# Mutating a minibinder against a Clostridia DUF739 family protein

The target is a DUF739 family protein from Clostridia, possibly just one domain of it.

Target sequence: MDYIFDYSKLKGRTKEQGWTQEAIAERIGISSSAYSTKINNIYEFTQNEIIAIIDCLDIPINEIPAYFFTEKVQKTKQKERTMMNERN

Starting binder: NISEEEEEELRRLAKKMIKRVKELEKEGPEGRPRYRFLRFILEILKEMEPERAYRIAQEIKEVLQ

Predicted complex (target, then binder):
């Protein structure tokens, strides 16, 4: 498996506050299928999507790295050199 | 609207963010999550109203230290 980010904390917060993934996707203005592709590391969340999500879930801005930028810890930290959208 | 003092602080923090981003670029993979976060912050601060931008900058102040 080649997951880049660990969204477990995001998924937990969503469930804790009573949102379905479909409801959250609708609230931030994207389709459920688009949301699914992002939560499954097929595409990255945009900046506006992240802002909409944190507004919806009442996430403090300083916690964004924990929810959106936590890389999977398994053996795959070496994958950073091959991420499609990444330079540096 | 924000006060002159708050605007000055926002400008100061933005300069620190830019400086920190340049340092994180040099750290390579270990700096990448913080680099992405600060780049994200800098991009959204350009589009936000000053009052919201000030609050965001204050919330991330510790990351800059």
């Amino acid at each position: 498996m080649d997951y880049i980010f660990d969204y477990s904390k995001l998924k937990g917060r969503t469930k804790e506050q009573g949102w379905t993934q479909e409801a959250i996707a609708e609230r931030i203005g994207i389709s459920s299928s688009a949301y699914s592709t992002k939560i499954n590391n097929i595409y990255e969340f945009t900046q506006n999507e992240i802002i909409a999500i944190i507004d919806c879930l009442d996430i403090p801005i300083n916690e964004i790295p924990a929810y959106f930028f936590t890389e999977k810890v398994q053996k795959t930290k070496q994958k950073e050199r091959t991420m499609m959208n990444e330079r540096n | 609207n924000i006060s002159e003092e708050e605007e000055e602080e926002l400008r100061r923090l933005a300069k620190k963010m830019i400086k920190r981003v340049k340092e994180l670029e040099k750290e390579g993979p270990e700096g990448r999550p913080r680099y992405r976060f600060l780049r994200f912050i800098l991009e959204i601060l350009k589009e936000m109203e000053p009052e919201r931008a000030y609050r965001i900058a204050q919330e991330i102040k510790e990351v800059l230290q």

All the structures and binding outcomes here are computed predictions, not measurements.

## The middle of the binder's helix 2

What's the verdict on isoleucine in place of Arg36, threonine in place of Phe37 and tyrosine in place of Phe40? Arg36 touches the target's Phe5 and Phe69 and pairs with its Glu44. Phe37 meets the target's Ile64, Pro65 and Phe69, and Phe40 its Gln47, Ile50, Ile51 and Ile64.

Result: Unfavourable, with weaker predicted binding. The mutant has no reliable placement on the target. Smaller or more polar side chains probably suit this hydrophobic surface poorly, though no single mutation can be blamed.

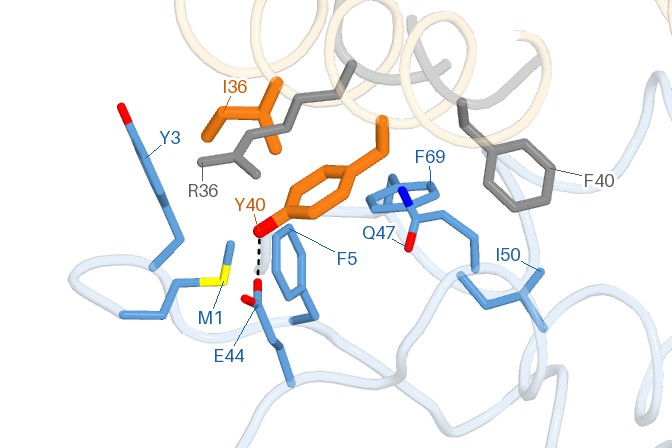
Tyr40 and Ile36 near the target's Phe5, Ile50 and Phe69, with old side chains gray, new ones orange and target residues blue. Only one of the repeated predictions is pictured each time, with dashes for its possible hydrogen bonds; the text follows the consensus of the predictions, so the two can differ.

How does predicted affinity change with asparagine in place of Ile44, which rests against the target's Gln47 and Ile51?

Result: It falls, and the binding position becomes uncertain. A polar amide is probably a poor partner for the target's nonpolar Ile51.

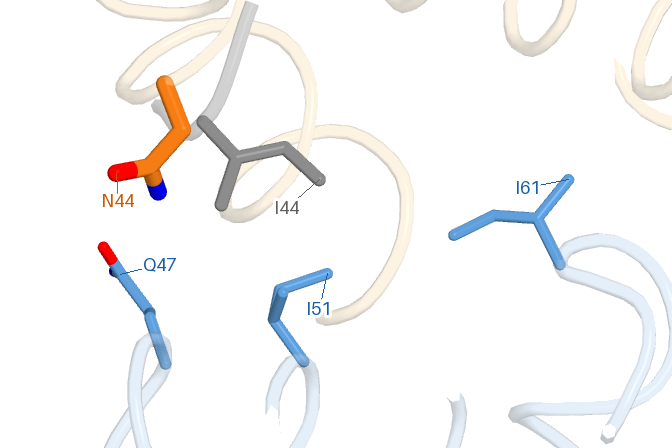
Asparagine in place of Ile44, laid onto the baseline pose near the target's Gln47, Ile51 and Ile61.

Is threonine in place of Leu45, which has no steady contact with the target, deleterious to binding?

Result: No, it is predicted to be advantageous, and this mutant becomes the baseline. Thr45 stays out of the interface, while the binder's Arg36 switches its salt bridge from the target's Glu44 to Glu71. The benefit may be indirect.

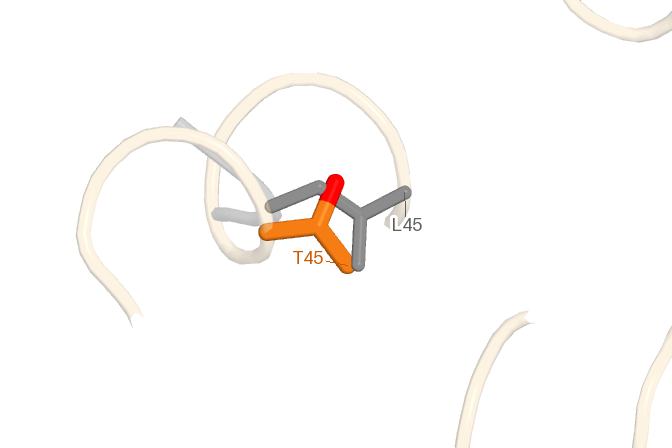
Threonine in place of Leu45, with no target residue close enough to draw.

## Helix 3 and the start of helix 2

Would aspartate in place of Glu59, a helix 3 residue lying against the target's Ile61, make binding worse or better?

Result: Worse, in the prediction. Asp59 keeps the charge but loses the contact, probably because it is one carbon shorter. The binder's Arg32 and Arg36 also lose their salt bridges to the target's Glu71.

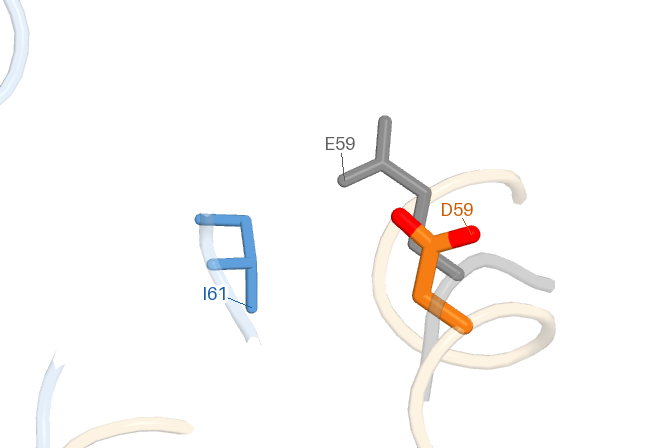
Aspartate in place of Glu59, beside the target's Ile61.

Would you keep or drop a mutant with glutamate in place of Pro33 and lysine in place of Ile44? Pro33 touches the target's Phe69, and Ile44 its Ile51.

Result: Drop it; predicted binding suffers badly, and no dependable complex emerges. Charge against the target's Ile51 is a plausible cause, in keeping with the asparagine mutant, but the two mutations are not separated here.

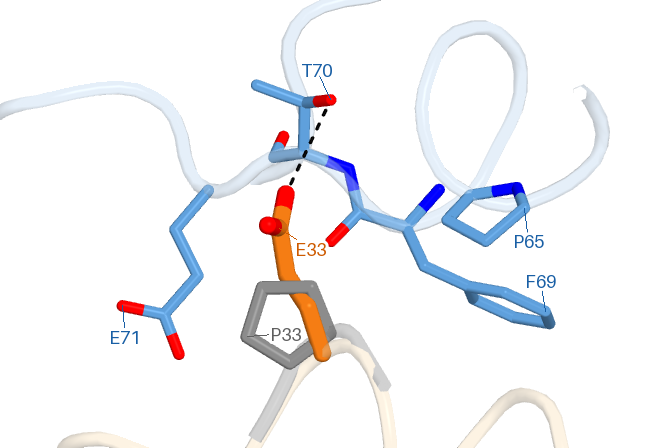
Glutamate in place of Pro33, near the target's Pro65, Phe69, Thr70 and Glu71.

Would the binder lose grip with threonine in place of Arg32, leucine in place of Pro33 and valine in place of Arg36? Both arginines touch the target's Tyr3 and pair with its Glu71. Arg32 also hydrogen-bonds to Tyr3, Arg36 reaches the target's Phe5 and Phe69, and Pro33 shares Phe69.

Result: Yes, its predicted grip loosens greatly, leaving its position unresolved. Short, branched side chains probably cannot cover the aromatic rings as arginine does, and neither supplies a positive charge.

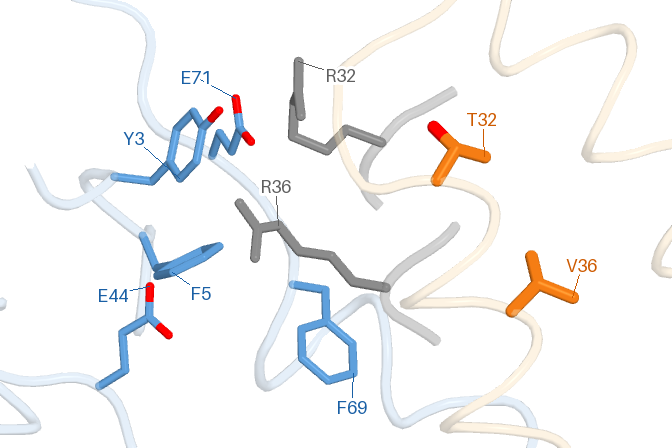
Val36 and Thr32, laid onto the baseline pose near the target's Tyr3, Phe5, Phe69 and Glu71.

What's the verdict on glycine in place of Lys26 and glutamine in place of Pro33? Lys26 sits in a loop without a lasting target contact, while Pro33 touches the target's Phe69.

Result: Favourable: predicted binding improves, and both mutations join the baseline. Gln33 touches the target's Pro65 and Phe69 and hydrogen-bonds to Thr70 and the Pro65 backbone, which proline's side chain cannot do. That may explain the gain, although Gly26, still out of contact, could contribute. The binder's Glu59 leaves the target's Ile61.

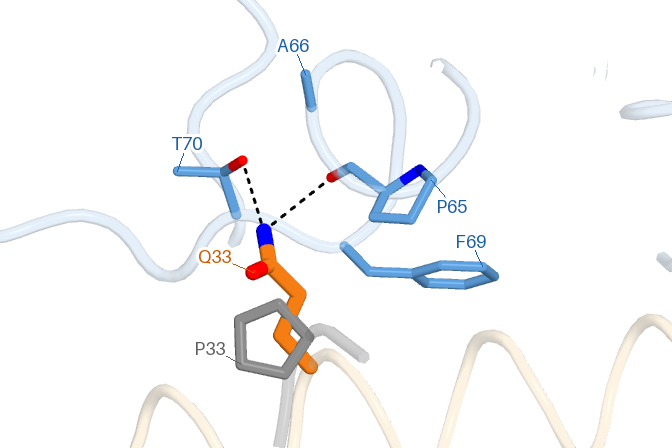
Glutamine in place of Pro33, beside the target's Pro65, Phe69 and Thr70.

What happens to predicted affinity with methionine in place of Val63, a helix 3 residue with no regular target contact?

Result: It rises, and Met63 is carried forward. The longer side chain reaches the target's Asn62. The binder's Arg52 also pairs with the target's Asp55, and its Ile56 and Glu59 settle against Ile61, suggesting that helix 3 is better seated overall.

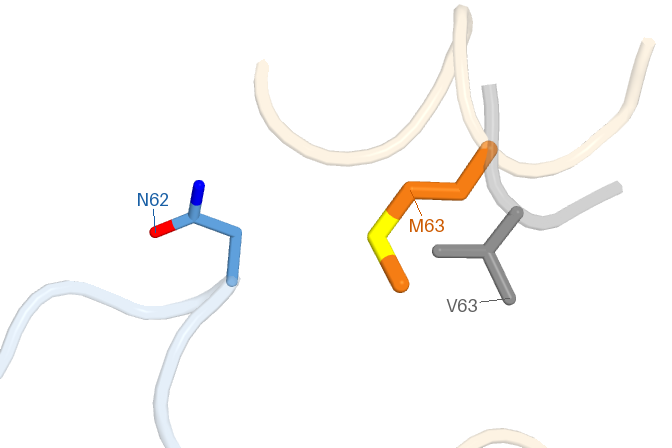
Methionine in place of Val63, beside the target's Asn62.

## Helix 1 and the margins of the interface

Is a mutant with threonine in place of Ala14 and alanine in place of Val21 deleterious to binding? Both positions are in helix 1, and neither steadily touches the target.

Result: No, the pair is predicted to help and enters the baseline. Neither new residue engages the target, and the binder's Glu59 slips off the target's Ile61, so the contacts do not explain the gain.

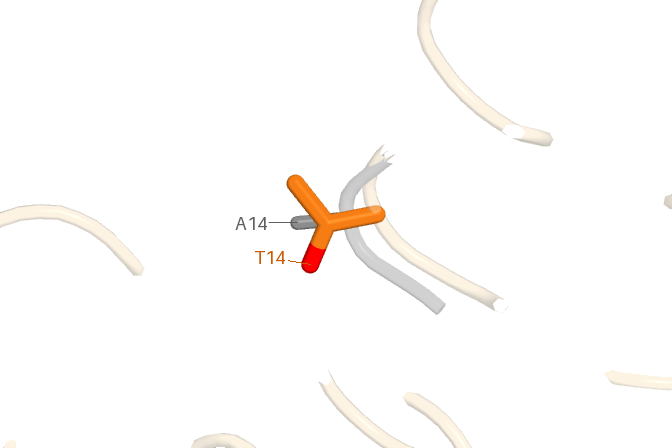
Threonine in place of Ala14, with no target residue near enough to show.

Would leucine in place of Ile2, on the binder's N-terminal loop and clear of the target, make binding worse or better?

Result: Neither, as modelled, so Ile2 stays. Leu2 is also out of contact, as might be expected for so similar a residue.

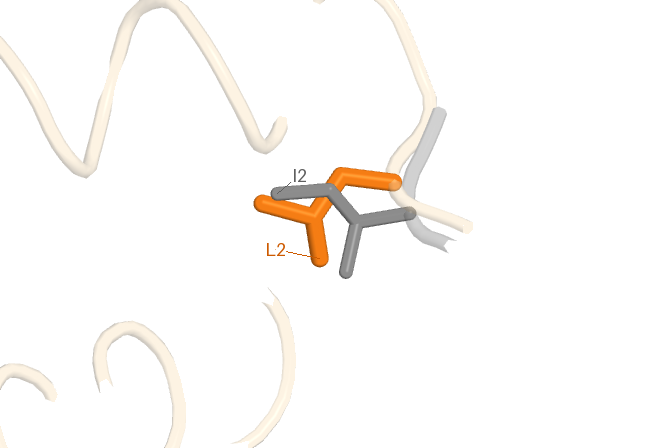
Leucine in place of Ile2, with no target residue in range.

Would you keep or drop arginine in place of Glu8, isoleucine in place of Leu13 and valine in place of Ile60? The first two positions have no stable target contacts, and Ile60 only grazes the target's Ile61.

Result: Keep them; predicted binding improves, and all three join the baseline. Arg8 and Ile13 remain off the interface and Val60 still just brushes the target's Ile61, but the binder's Glu59 regains its contact there. A subtle adjustment of the fold is possible, with no one mutation earning the credit.

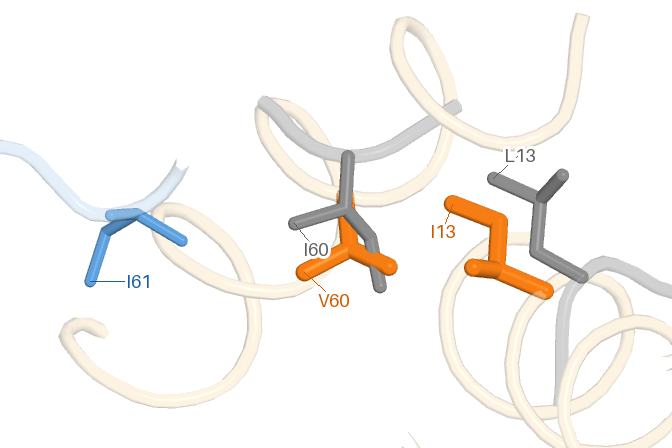
Val60 and Ile13, shown with the target's Ile61.

## Along helix 2 and across to helix 3

Would the binder lose grip with serine in place of Glu43, which leans on the target's Gln47?

Result: No, its predicted grip stays about the same, and Glu43 remains. Ser43 hydrogen-bonds to that glutamine, apparently an even trade for the longer side chain's packing.

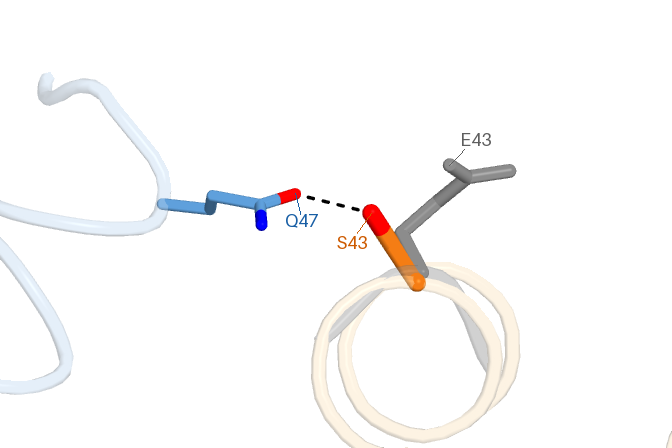
Serine in place of Glu43, beside the target's Gln47.

What's the verdict on glutamine in place of Arg32, aspartate in place of Arg36 and lysine in place of Phe40? The arginines pair with the target's Glu71 and between them cover its Tyr3, Phe5 and Phe69. Phe40 now meets the target's Gln47, Ile50, Ile54, Ile64 and Phe69.

Result: Very unfavourable, with much weaker predicted binding and no trustworthy pose. Asp36 could repel the target's Glu71, Gln32 cannot form a salt bridge, and Lys40 would put charge among isoleucines. Any of these may contribute.

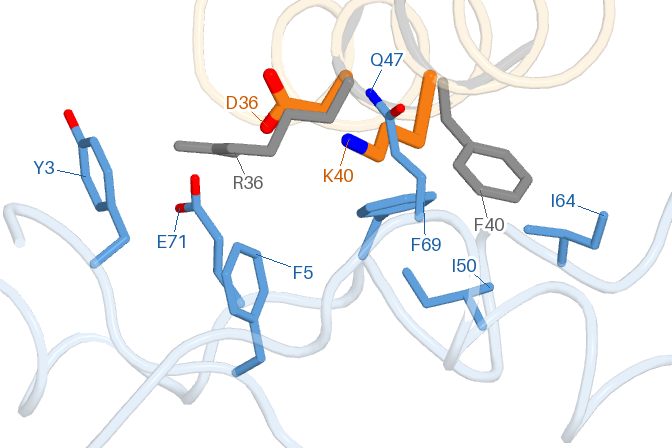
Lys40 and Asp36, laid onto the baseline pose near the target's Ile50, Ile64, Phe69 and Glu71.

How does predicted affinity respond to isoleucine in place of Phe37 and histidine in place of Phe40? Phe37 nestles against the target's Ile61, Ile64, Pro65 and Phe69, while Phe40 covers its Gln47, Ile50, Ile54, Ile64 and Phe69.

Result: It falls sharply, and the model cannot place the binder with confidence. Isoleucine is hydrophobic but lacks a broad ring, and histidine's ring is smaller and more polar. Together they probably fill this surface poorly.

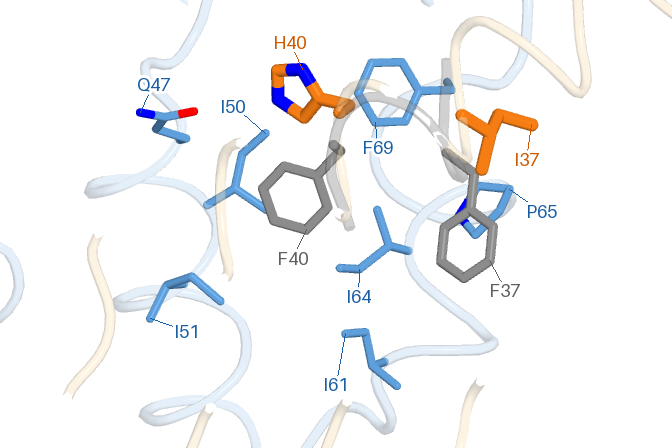
His40 and Ile37 near the target's Ile50, Ile61, Ile64, Pro65 and Phe69.

Is phenylalanine in place of Arg36 deleterious? The arginine lies against the target's Phe5 and Phe69 and forms a salt bridge with its Glu71.

Result: No, it is predicted to be neutral, and Arg36 is retained. Phe36 gives up the salt bridge but contacts the target's Tyr3, Phe5 and Phe69. Aromatic packing seems able to compensate for the missing charge.

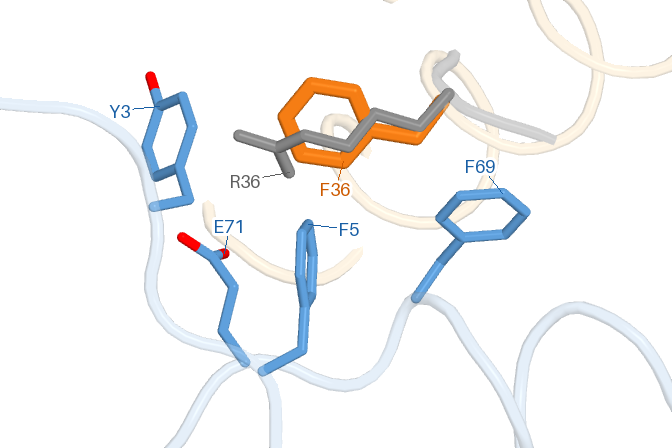
Phenylalanine in place of Arg36, among the target's Tyr3, Phe5, Phe69 and Glu71.

Would glutamine in place of Glu43 and phenylalanine in place of Ile56 make binding worse or better? Glu43 touches the target's Gln47, and Ile56 its Ile61.

Result: Neither, by prediction, so the baseline stands. Gln43 adds a hydrogen bond to the target's Gln47, Phe56 spreads across its Ile51, Ile54 and Ile61, and the binder's Arg32 hydrogen-bonds to its Tyr3. These extra contacts bring no clear benefit.

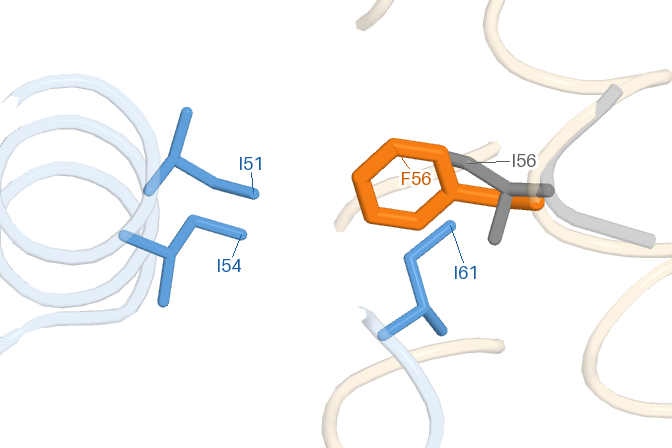
Phenylalanine in place of Ile56, beside the target's Ile51, Ile54 and Ile61.

Would you keep or drop alanine in place of Pro29 and asparagine in place of Gln33? Pro29 skims the target's Glu71. Gln33 touches its Pro65 and Phe69, with hydrogen bonds to Thr70 and the Pro65 backbone.

Result: Drop them; predicted binding suffers. Ala29 still only skims the target's Glu71. Asn33 touches its Phe69 and Thr70 and bonds to the backbone of Phe69 and Glu71, but loses Pro65, while the binder's Phe37 loses the target's Ile61. The shorter amide may shift the helix, though Ala29 could share the blame.

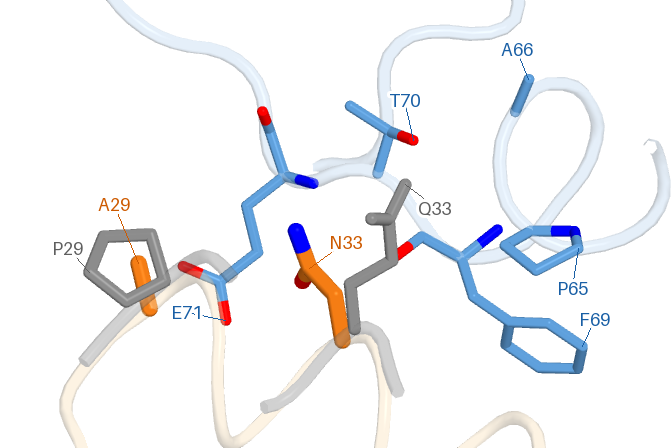
Asn33 and Ala29 near the target's Pro65, Phe69, Thr70 and Glu71.

Would the binder lose grip with glutamate in place of Gln33, whose side chain meets the target's Pro65, Phe69 and Thr70?

Result: No, the predicted grip barely changes, and Gln33 stays. Glu33 loses the hydrogen bond to the target's Pro65 backbone but keeps the one to Thr70 and touches all three residues. Length may matter more than charge here. This also points to Lys44 as the likelier problem in the earlier Glu33 mutant, although the baseline has since changed.

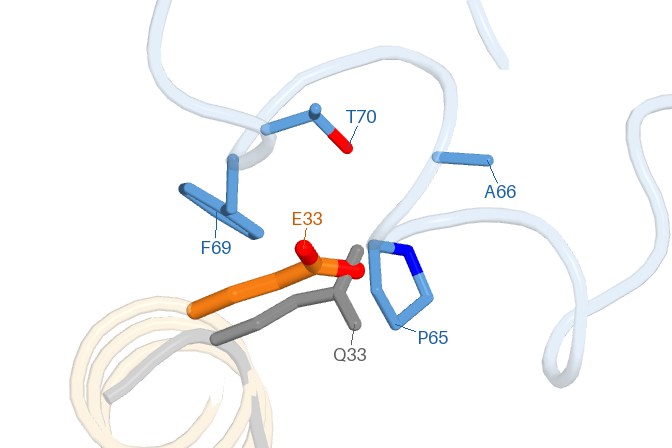
Glutamate in place of Gln33, beside the target's Pro65, Phe69 and Thr70.

What's the verdict on glutamine in place of Tyr35, a helix 2 residue with no persistent target contact?

Result: Favourable: predicted binding improves, and Gln35 is adopted. It does not engage the target either, so direct contacts offer no explanation.

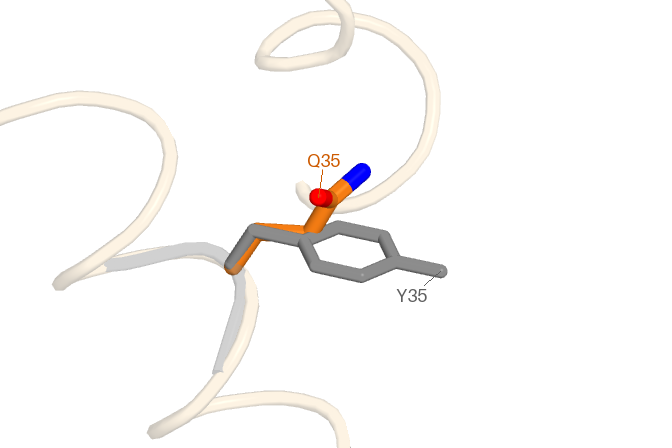
Glutamine in place of Tyr35, with no target residue close enough to appear.

## The whole interface

The Gln35 mutant is the best design overall, with a confidently modelled interface and far better predicted binding than the start. It carries Arg8, Ile13, Thr14, Ala21, Gly26, Gln33, Gln35, Thr45, Val60 and Met63.

Final binder: NISEEEERELRRITKKMIKRAKELEGEGPEGRQRQRFLRFILEITKEMEPERAYRIAQEVKEMLQ

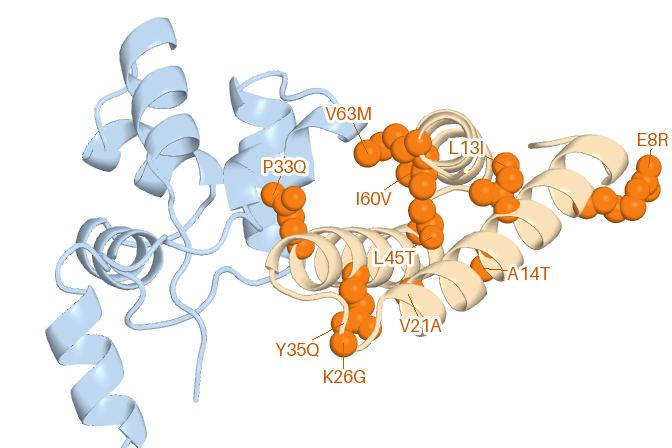
The final complex, with the target pale blue, the binder pale orange and side chains that differ from the start as orange spheres.

The predictions favor a hydrophobic centre on helix 2: Phe37 and Phe40 over the target's Ile50, Ile61, Ile64, Pro65 and Phe69, and Ile44 against its Ile51. Every mutant altering these binder positions fares worse, although only position 44 is tested alone.

Beside that centre, they favor a large side chain at binder position 36, either arginine or phenylalanine, against the target's aromatic rings. Arg32 supplies a partner for the target's Glu71, and glutamine or glutamate at 33 reaches its Pro65 and Thr70. On helix 3, Met63 and Glu59 have the length to reach the target's Asn62 and Ile61, supported by Ile56 and by Arg52's salt bridge to the target's Asp55. Binder position 43 tolerates several polar residues, and positions outside the interface can help for reasons the contacts leave open.

The predictions argue against polar or charged residues in the hydrophobic centre, replacing both Arg32 and Arg36 with shorter side chains, and trimming Glu59 to aspartate.